Designing an antibody Fv against a DUF6522 family protein from Roseobacteraceae

Target sequence: MKLSLANGQVTVDGADLAPLLAMEPDGLRRKMRDGDVRILSETGEGDDAGRQRVTFWTKQWRVRLTCDAEGVVVKQSRARIGP

Starting design, with VH and VL each numbered sequentially: VH: EVQLVESGGGLIQPGGSLRLSCAASGLTISISDMSWVRQAPGKGLEWVSVILQSGQTDYADSVKGRFTISRDNSKNTLYLQMNSLRAEDTAVYYCARSGMNSTSWGQGTLVTVSS VL: DIQMTQSPSSLSASVGDRVTITCQASQDIVDDLNWYQQKPGKAPKLLIYDADTLRTGVPSRFSGSGSGTDFTFTISSLQPEDIATYYCQQSVGIIETFGQGTRLEIK

Folding the sequences together gives this model.
Amino acid sequence: MKLSLANGQVTVDGADLAPLLAMEPDGLRRKMRDGDVRILSETGEGDDAGRQRVTFWTKQWRVRLTCDAEGVVVKQSRARIGP
Amino acid sequence: EVQLVESGGGLIQPGGSLRLSCAASGLTISISDMSWVRQAPGKGLEWVSVILQSGQTDYADSVKGRFTISRDNSKNTLYLQMNSLRAEDTAVYYCARSGMNSTSWGQGTLVTVSS
Amino acid sequence: DIQMTQSPSSLSASVGDRVTITCQASQDIVDDLNWYQQKPGKAPKLLIYDADTLRTGVPSRFSGSGSGTDFTFTISSLQPEDIATYYCQQSVGIIETFGQGTRLEIK
Repeated sequence: MKLSLANGQVTVDGADLAPLLAMEPDGLRRKMRDGDVRILSETGEGDDAGRQRVTFWTKQWRVRLTCDAEGVVVKQSRARIGP
Repeated sequence: EVQLVESGGGLIQPGGSLRLSCAASGLTISISDMSWVRQAPGKGLEWVSVILQSGQTDYADSVKGRFTISRDNSKNTLYLQMNSLRAEDTAVYYCARSGMNSTSWGQGTLVTVSS
Repeated sequence: DIQMTQSPSSLSASVGDRVTITCQASQDIVDDLNWYQQKPGKAPKLLIYDADTLRTGVPSRFSGSGSGTDFTFTISSLQPEDIATYYCQQSVGIIETFGQGTRLEIK
């Protein structure tokens, strides 16, 4: 999986993200529009210099993706955080 | 070099209000996730509040409805408005930037709530 | 909120000893766990993030391990400058809760 790195922001294709959040693409688009997905983008320092990390929260899931300077995903994790 | 400097602490009576400030240099508050963390004398660290890059906020249950986190992007400054203060709010208050492995903390400002 | 239970609350050890501190999360946090060192009168300092990754510049005698709910912080050979209180912190949620801390003293 490769992330888009533009204008200091990391973006994820909705078709790639939706299954990770256990939903259909149309469902994800609605939640994004309604502000029901919280998003955090982070830049690495030290041993993680050149990496970026993006985190997505819904009420049920946290998905975290770490990519290199080209946007190639080097780590992916998912945690259940609600019912 | 990132520097975070808290101010606005002091002695206040129960029921009073204070506004804490955190002046930042070496980072831009408006594109950072910023938190307040407090530590009562002789006690452990307690997360208080966060403001995300998006402007979304969240609070510890112990302060919900009484504390408001905010920022002024033109002054590159984070705030914590503390209302209806109680004795248990007595603590050193730190501001901090969260990051993957880039965590920066201020030196703290003391708030004492005592009659 | 995710509760973090840290053990022991205090610990006294001799220079050169191996020191172990544990942290237990109330739910699966994967590897989203940080370890901080706090010396008296100072702000906390991040030592280890992602459960086992040393921050650049942290001495190699410090280490972390674990995933899921059970995590361990180890000092392989205690030094005098390691006198501090140590905290774990979960970072899986937006609310980033801390353990209650472990005070470490030198005998």

All structures and effects described here are computed predictions, not experimental measurements.

1. What follows from changing VH methionine 100 to isoleucine and VL aspartate 32 to tyrosine? Met100, in CDR-H3, lies against the target's Gly44, Asp48, Arg51 and Arg53 and hydrogen-bonds to Glu42 through its backbone. Asp32, in CDR-L1, forms salt bridges with the target's Arg62 and Arg64. The pair is predicted to impair binding, and the starting design remains the best so far. No reliable pose emerges, but neutral tyrosine cannot form salt bridges, which makes it a plausible cause.

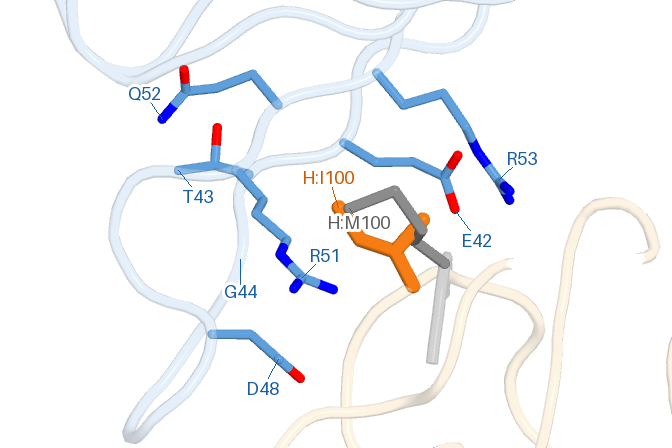
VH methionine 100 (gray) to isoleucine (orange), with target residues including Glu42, Asp48 and Arg53 in blue. Dashes in these pictures mark polar contacts in a single prediction; the description keeps to bonds found in a majority of the models.

2. How does the design respond to VL aspartate 32 to glutamate and VL isoleucine 94 to aspartate? Asp32 pairs with the two target arginines, while Ile94, in CDR-L3, rests on the target's Arg38 and Trp57. Predicted affinity is lower. The binder's placement is uncertain. Glutamate keeps the charge but may reach too far, and aspartate is probably a poor partner for a tryptophan ring.

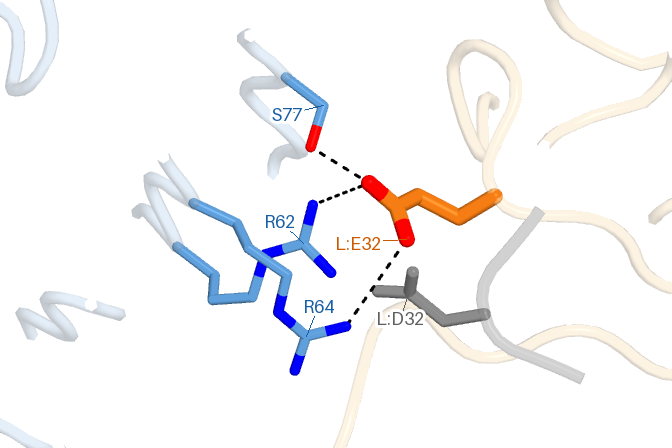
VL aspartate 32 to glutamate, with the target's Arg62, Arg64 and Ser77.

3. VH Asp33, in CDR-H1, touches the target's Leu40, and VL Asp32 bridges Arg62 and Arg64. What happens with VH aspartate 33 to glutamate and VL aspartate 32 to arginine? These replacements are predicted to be strongly deleterious. There is no dependable pose to inspect, though a positive charge facing two arginines would likely be repelled.

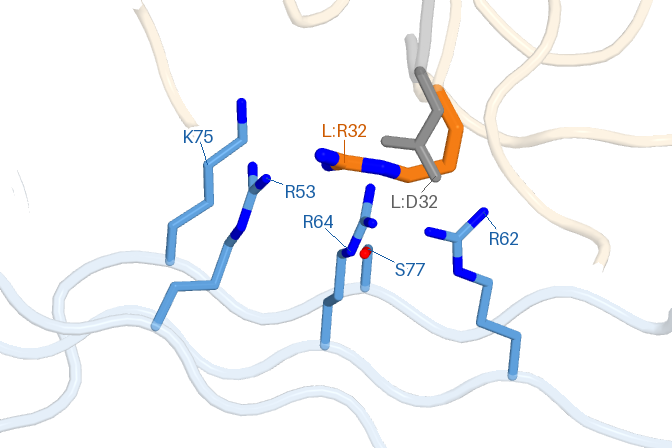
VL aspartate 32 to arginine, with the target's Arg53, Arg62, Arg64 and Lys75.

4. Suppose VL aspartate 32 to glutamate comes with VL glycine 93 to tyrosine: what results? Asp32 holds its two salt bridges, whereas Gly93 only grazes the target's Trp57. The variant is predicted to bind worse, again without a trustworthy pose. Tyrosine may crowd the loop, but glutamate has now appeared in two unfavorable pairs, suggesting that length matters at VL 32 as well as charge.

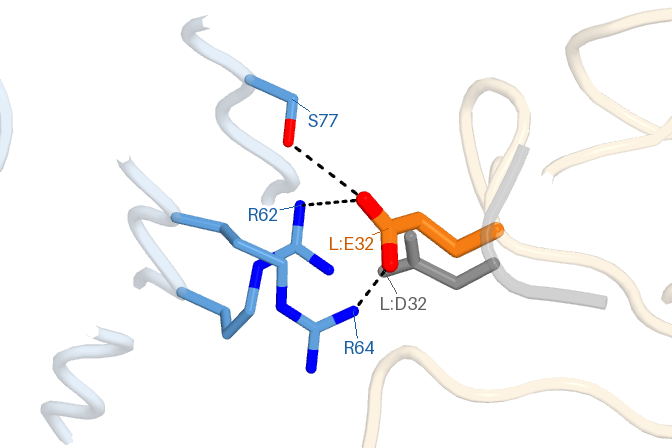
VL aspartate 32 to glutamate, beside the target's Arg62, Arg64 and Ser77.

5. What is the effect of VH aspartate 58 to phenylalanine and VL valine 92 to isoleucine? Asp58, in CDR-H2, forms a salt bridge with the target's Arg38. Val92 leans on the target's Arg62 and makes a backbone hydrogen bond to Trp57. The combination is predicted to destabilize the complex. The binder shifts, Phe58 finds no lasting contact, and Ile92 meets the target's Ala79 and Ile81. VH Asp33 takes over Arg38, but CDR-H3 loses contacts with the target's Glu45 and Asp48, which may outweigh the gains.

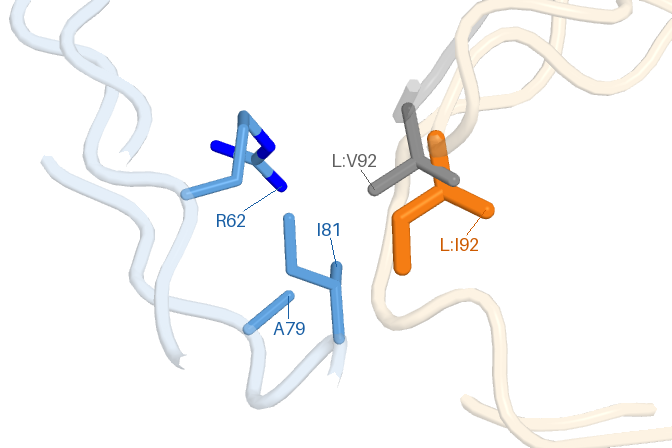
VL valine 92 to isoleucine, with the target's Arg62, Ala79 and Ile81.

6. VH Ser102 sits against the target's Glu45, and VL Val30 against its Ala79. How do VH serine 102 to tryptophan and VL valine 30 to isoleucine fare? Predicted affinity is much lower. The modelled pose is too uncertain to show why. Tryptophan adds far more bulk than isoleucine does, so crowding near Glu45 is a reasonable guess.

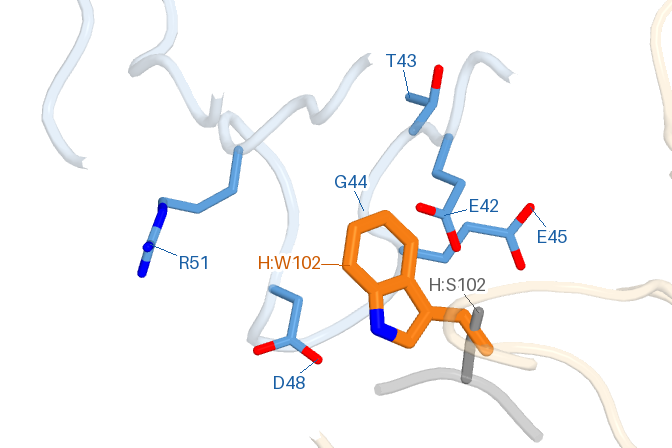
VH serine 102 to tryptophan, with the target's Glu42 to Glu45, Asp48 and Arg51.

7. What comes of VL leucine 54 to glutamine and VL isoleucine 94 to valine? Leu54, in CDR-L2, just brushes the target's Asp47, and Ile94 contacts Arg38 and Trp57. The replacements are predicted to be neutral and are not kept. Gln54 has no consistent partner, while Val94 lets go of Arg38 and retains Trp57. Given the result with aspartate in trial 2, a nonpolar contact with the tryptophan may be what counts.

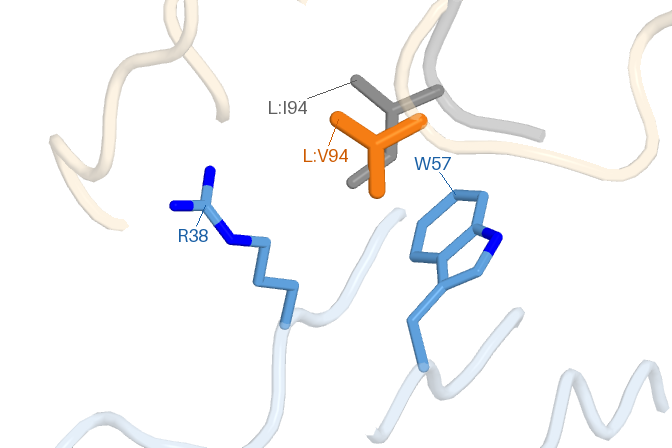
VL isoleucine 94 to valine, with the target's Arg38 and Trp57.

8. Met100 of VH lies among the target's Gly44, Asp48, Arg51 and Arg53, and Ser91 of VL hydrogen-bonds to Arg64 through its backbone. What do VH methionine 100 to glutamate and VL serine 91 to tryptophan do? Predicted affinity is about the same, so the starting design stays. The pose moves, bringing Glu100 to the target's Leu40 and Trp91 against Leu40, Trp57 and Arg64. VH Asp33 replaces Asp58 as the partner of Arg38, and VH Arg97 loses its salt bridge to Glu45. Gains and losses apparently cancel.

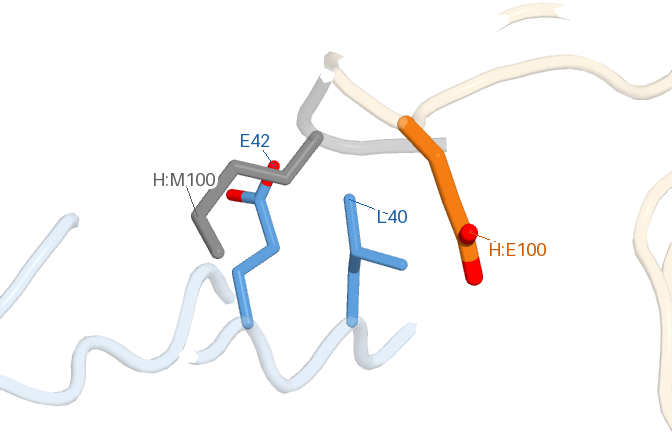
VH methionine 100 to glutamate, with the old binder laid onto the new pose and the target's Leu40 and Glu42 drawn.

9. What if VH methionine 100 to isoleucine is joined by VH asparagine 101 to glutamate? Next to the Met100 site, Asn101 hydrogen-bonds to the target's Asp48 and to the backbone of Glu45. This pair is predicted to be deleterious. Ile100 keeps the backbone bond to Glu42 and lies against Glu42, Gln52 and Arg53. Glu101 loses both hydrogen bonds and brings a negative charge near Asp48, while VH Ser102 and VL Thr56 each lose a contact with the same target loop. A poorer fit to that loop is the likely cost.

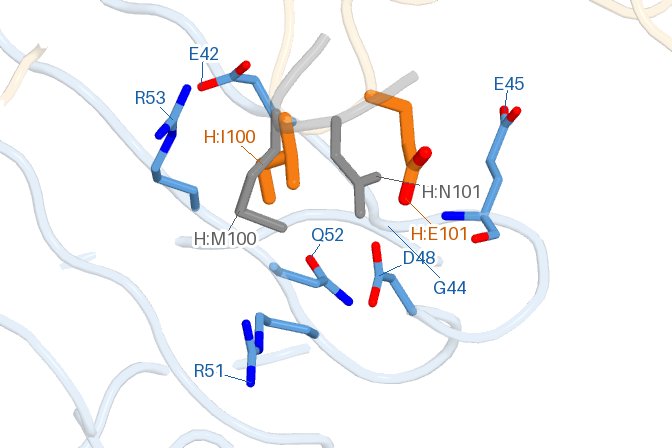
VH methionine 100 to isoleucine and asparagine 101 to glutamate, with target residues including Glu42, Glu45, Asp48 and Arg53.

10. How do VL aspartate 32 to isoleucine and VL valine 92 to alanine affect the complex? Both original residues touch the target's Arg62, with Asp32 also reaching Arg64 and Val92 bonding to Trp57. The variant is predicted to bind far worse, and no convincing pose is found. Removing the charge and trimming its neighbor probably leaves Arg62 without partners.

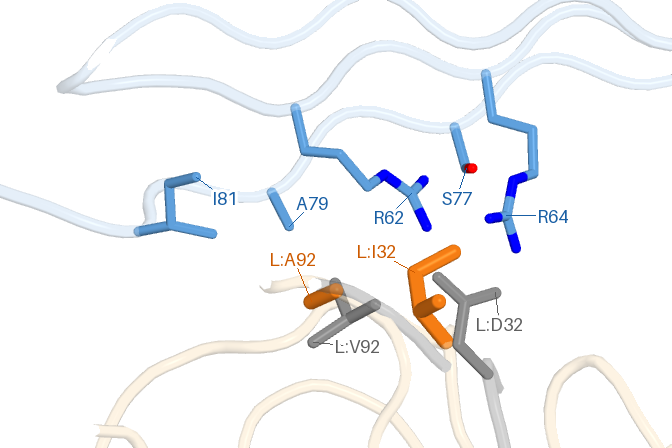
VL valine 92 to alanine and aspartate 32 to isoleucine, with target residues including Arg62, Arg64 and Ala79.

11. VH Gln53 scarcely reaches the target's Ser41, and VH Asn101 bonds to Glu45 and Asp48. What results from VH glutamine 53 to asparagine and VH asparagine 101 to aspartate? Together they are predicted to improve binding, and both are carried forward. Asn53 only skims the target's Ile39. Asp101 keeps the bond to the Glu45 backbone and now also rests against that residue, despite sitting near the like-charged Asp48. Aspartate may fit this loop where the longer glutamate does not, though the contacts do not clearly explain the gain.

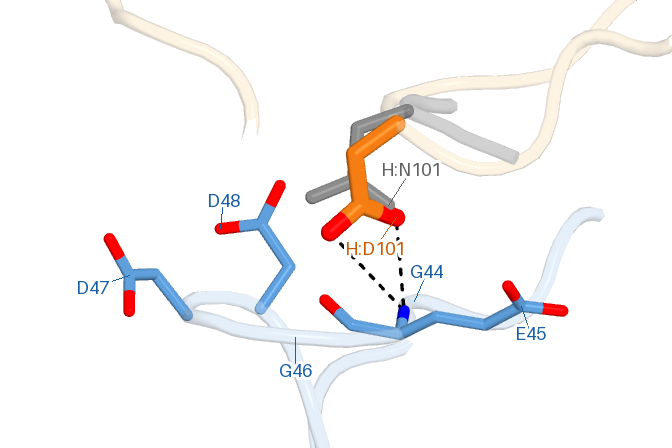
VH asparagine 101 to aspartate, with the target's Gly44 to Asp48.

12. What do VL glutamine 27 to arginine and VL tyrosine 49 to phenylalanine bring to the best design so far? Gln27 hydrogen-bonds to the backbone of the target's Arg80, and the framework residue Tyr49 touches and hydrogen-bonds to Asp48. They are predicted to destabilize the complex severely. Arg27 bonds to the target's Ile81 backbone instead, while Phe49 hardly reaches Asp48. The missing tyrosine hydroxyl is a plausible cause, although the trial does not separate the two replacements.

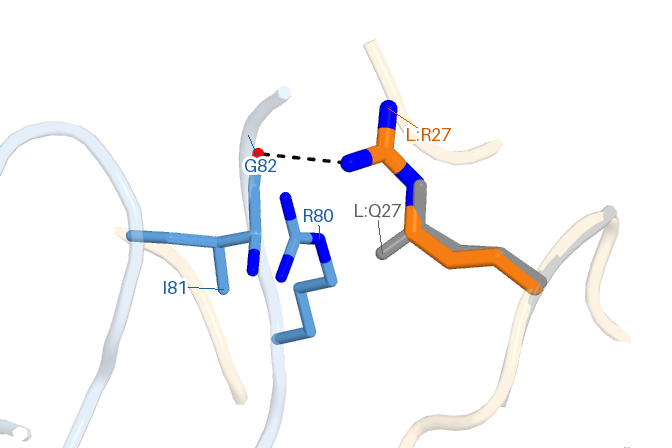
VL glutamine 27 to arginine, with the target's Arg80, Ile81 and Gly82.

13. VH Met100 now contacts the target's Thr43, Gln52 and Arg53, and VL Thr56 bonds to the backbone of Asp47. What happens with VH methionine 100 to isoleucine and VL threonine 56 to serine? Predicted affinity is higher, and this becomes the best design so far. Ser56 makes only glancing contact, but Ile100 nestles among the target's Glu42, Thr43, Gly44, Asp48, Arg51, Gln52 and Arg53 and pairs backbone to backbone with Thr43. VH Asp101 and Ser102 gain hydrogen bonds to the Gly46 backbone and Glu45, respectively. Isoleucine seems to seat CDR-H3 well here, so trials 1 and 9 may reflect its partners or the earlier background.

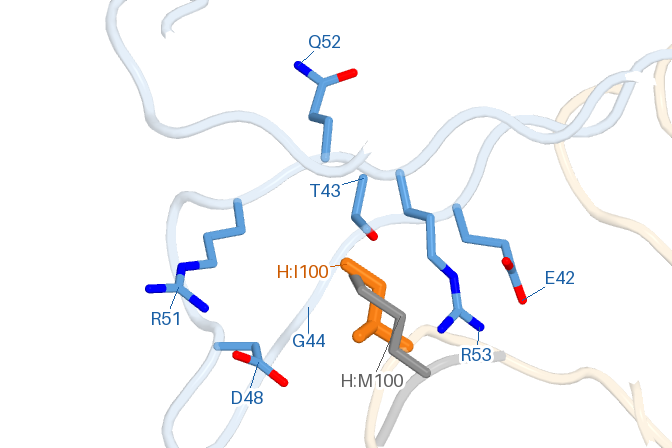
VH methionine 100 to isoleucine, with the target's Glu42 to Gly44, Asp48 and Arg51 to Arg53.

14. How does the design take VH glycine 99 to alanine and VH isoleucine 100 to glutamine? Gly99 lightly touches the target's Glu42, Thr43 and Arg53, and Ile100 occupies the site just described. Binding is predicted to be greatly impaired. Ala99 grazes Glu42, while Gln100 keeps only Arg53, to which it hydrogen-bonds. The binder shifts, and VH Gln56 and Thr57 lose contacts with the target's Val37 and Arg38. One polar bond probably cannot replace the broad packing of isoleucine.

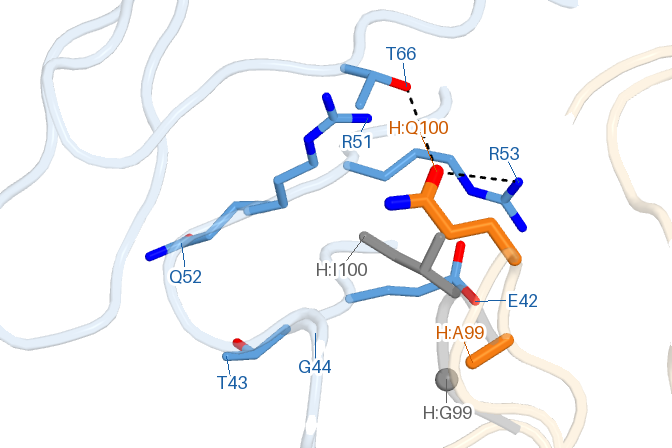
VH isoleucine 100 to glutamine and glycine 99 to alanine, with target residues including Glu42, Thr43 and Arg53.

15. VH Ser102 hydrogen-bonds to the target's Glu45, and VL Asp50 forms salt bridges with Arg53 and Lys75. What is the outcome of VH serine 102 to glycine and VL aspartate 50 to glycine? The design is predicted to bind much worse. Neither glycine holds a contact, and VH Asp101 loses its bonds to the target's Glu45 and Gly46 backbone. The lost charge pairing and a looser CDR-H3 may both contribute.

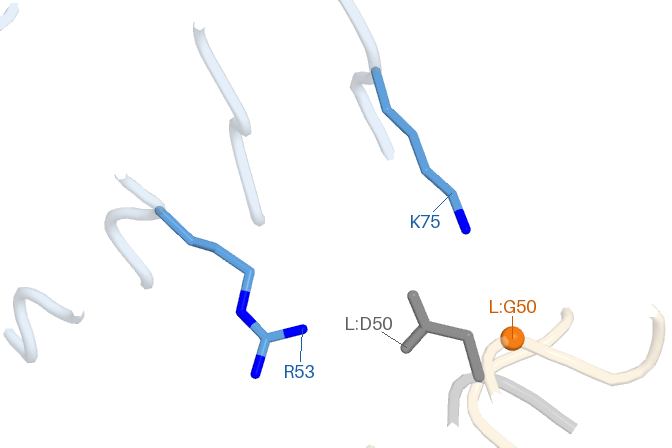
VL aspartate 50 to glycine, with the target's Arg53 and Lys75.

16. What about VH aspartate 33 to asparagine and VH glycine 99 to glutamine? Asp33 rests on the target's Leu40, close to the negative Glu42, and Gly99 makes only faint contacts. The pair is predicted to be beneficial, and both replacements are kept. Asn33 retains Leu40 without the charge conflict, and Gln99 hydrogen-bonds to the target's Thr43. VH Asn53 and Ser54 gain contacts with the target's Ser41 and Ile39, though VH Thr57 loses its bond to Arg38. Less repulsion and the added bonds could each help.

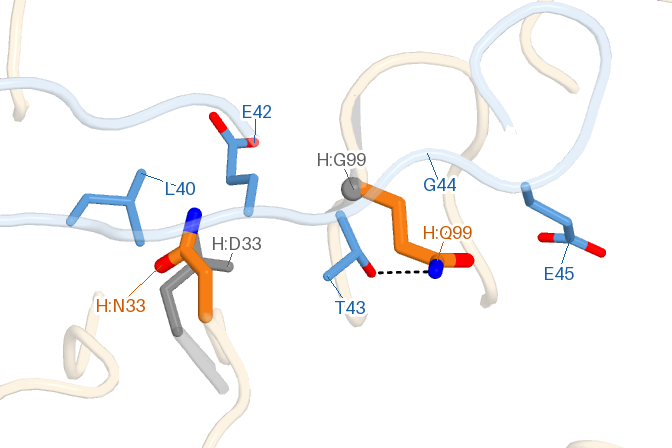
VH glycine 99 to glutamine and aspartate 33 to asparagine, with the target's Leu40 and Glu42 to Glu45.

17. VH Asn53 now bonds to the backbone of the target's Ser41, while Ile100 spans its site from Glu42 to Arg53. How do VH asparagine 53 to leucine and VH isoleucine 100 to threonine compare? Predicted affinity falls sharply. Leu53 touches Ser41 without the hydrogen bond, and VH Ser54 and Gln56 lose their bonds to the target's Ile39. Thr100 bonds to Glu42 and Arg53 but gives up most of the packing. These losses seem to outweigh a regained salt bridge between VH Arg97 and the target's Glu45.

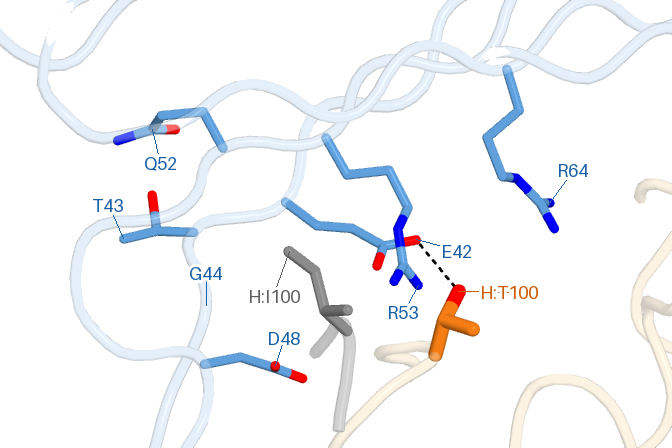
VH isoleucine 100 to threonine, with target residues including Glu42, Thr43, Gln52 and Arg53.

18. What follows from VH serine 54 to asparagine and VL valine 30 to glutamate? Ser54 hydrogen-bonds to the backbone of the target's Ile39, and Val30 lies against Ala79. The replacements are predicted to destabilize the complex. Asn54 preserves the bond, but Glu30 only skirts the target's Ser77 to Ala79, and VL Asp50 loses its salt bridge to Arg53. The damage therefore appears to lie on the VL side.

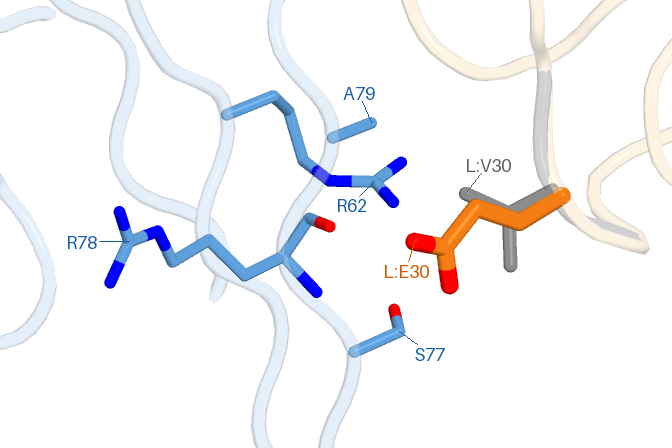
VL valine 30 to glutamate, with the target's Arg62, Ser77, Arg78 and Ala79.

The best design overall comes from trial 16. It carries VH Asn33, Asn53, Gln99, Ile100 and Asp101 with VL Ser56, has a confidently modelled interface, and is predicted to bind far better than the start.

Final design: VH: EVQLVESGGGLIQPGGSLRLSCAASGLTISISNMSWVRQAPGKGLEWVSVILNSGQTDYADSVKGRFTISRDNSKNTLYLQMNSLRAEDTAVYYCARSQIDSTSWGQGTLVTVSS VL: DIQMTQSPSSLSASVGDRVTITCQASQDIVDDLNWYQQKPGKAPKLLIYDADTLRSGVPSRFSGSGSGTDFTFTISSLQPEDIATYYCQQSVGIIETFGQGTRLEIK

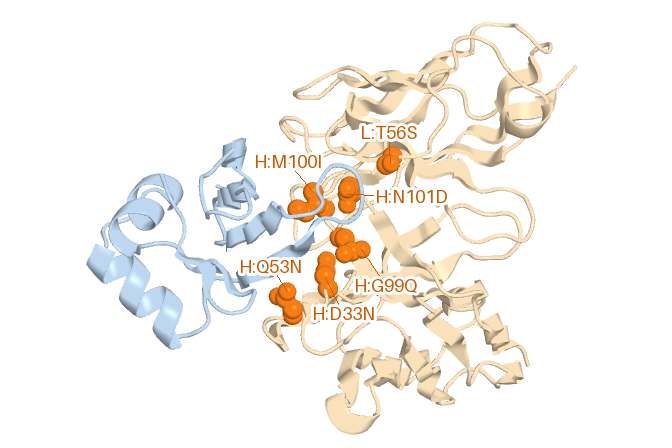
The final complex, with the target pale blue, the binder pale orange and the side chains that differ from the start as orange spheres.

Because replacements came in pairs, the preferences of single positions remain inferences. Against the target's basic strand residues, the predictions favor aspartates: VL Asp32 for Arg62 and Arg64, VL Asp50 for Arg53 and Lys75, VL Asp31 for Lys75, and VH Asp58 for Arg38. At VH 100 they favor isoleucine, packed between the target's Glu42 to Gly44 and Arg51 to Arg53. Around the acidic loop from Glu45 to Asp48, they favor short hydrogen-bonding side chains at VH 101 and 102, along with the hydroxyl of VL Tyr49. Neutral polar residues at VH 33, 53, 54, 56 and 99 suit the target's stretch from Val37 to Thr43, largely through bonds to its backbone. Small aliphatic residues at VL 30 and 94 suit Ala79 and Trp57.

The predictions argue against replacing VL Asp32, even with glutamate, or removing the charge at VL 50 or VH 58. They also disfavor trading VH Ile100 for a polar residue, lengthening VH 101, placing tryptophan or glycine at VH 102, and putting acidic side chains at VL 30 or 94.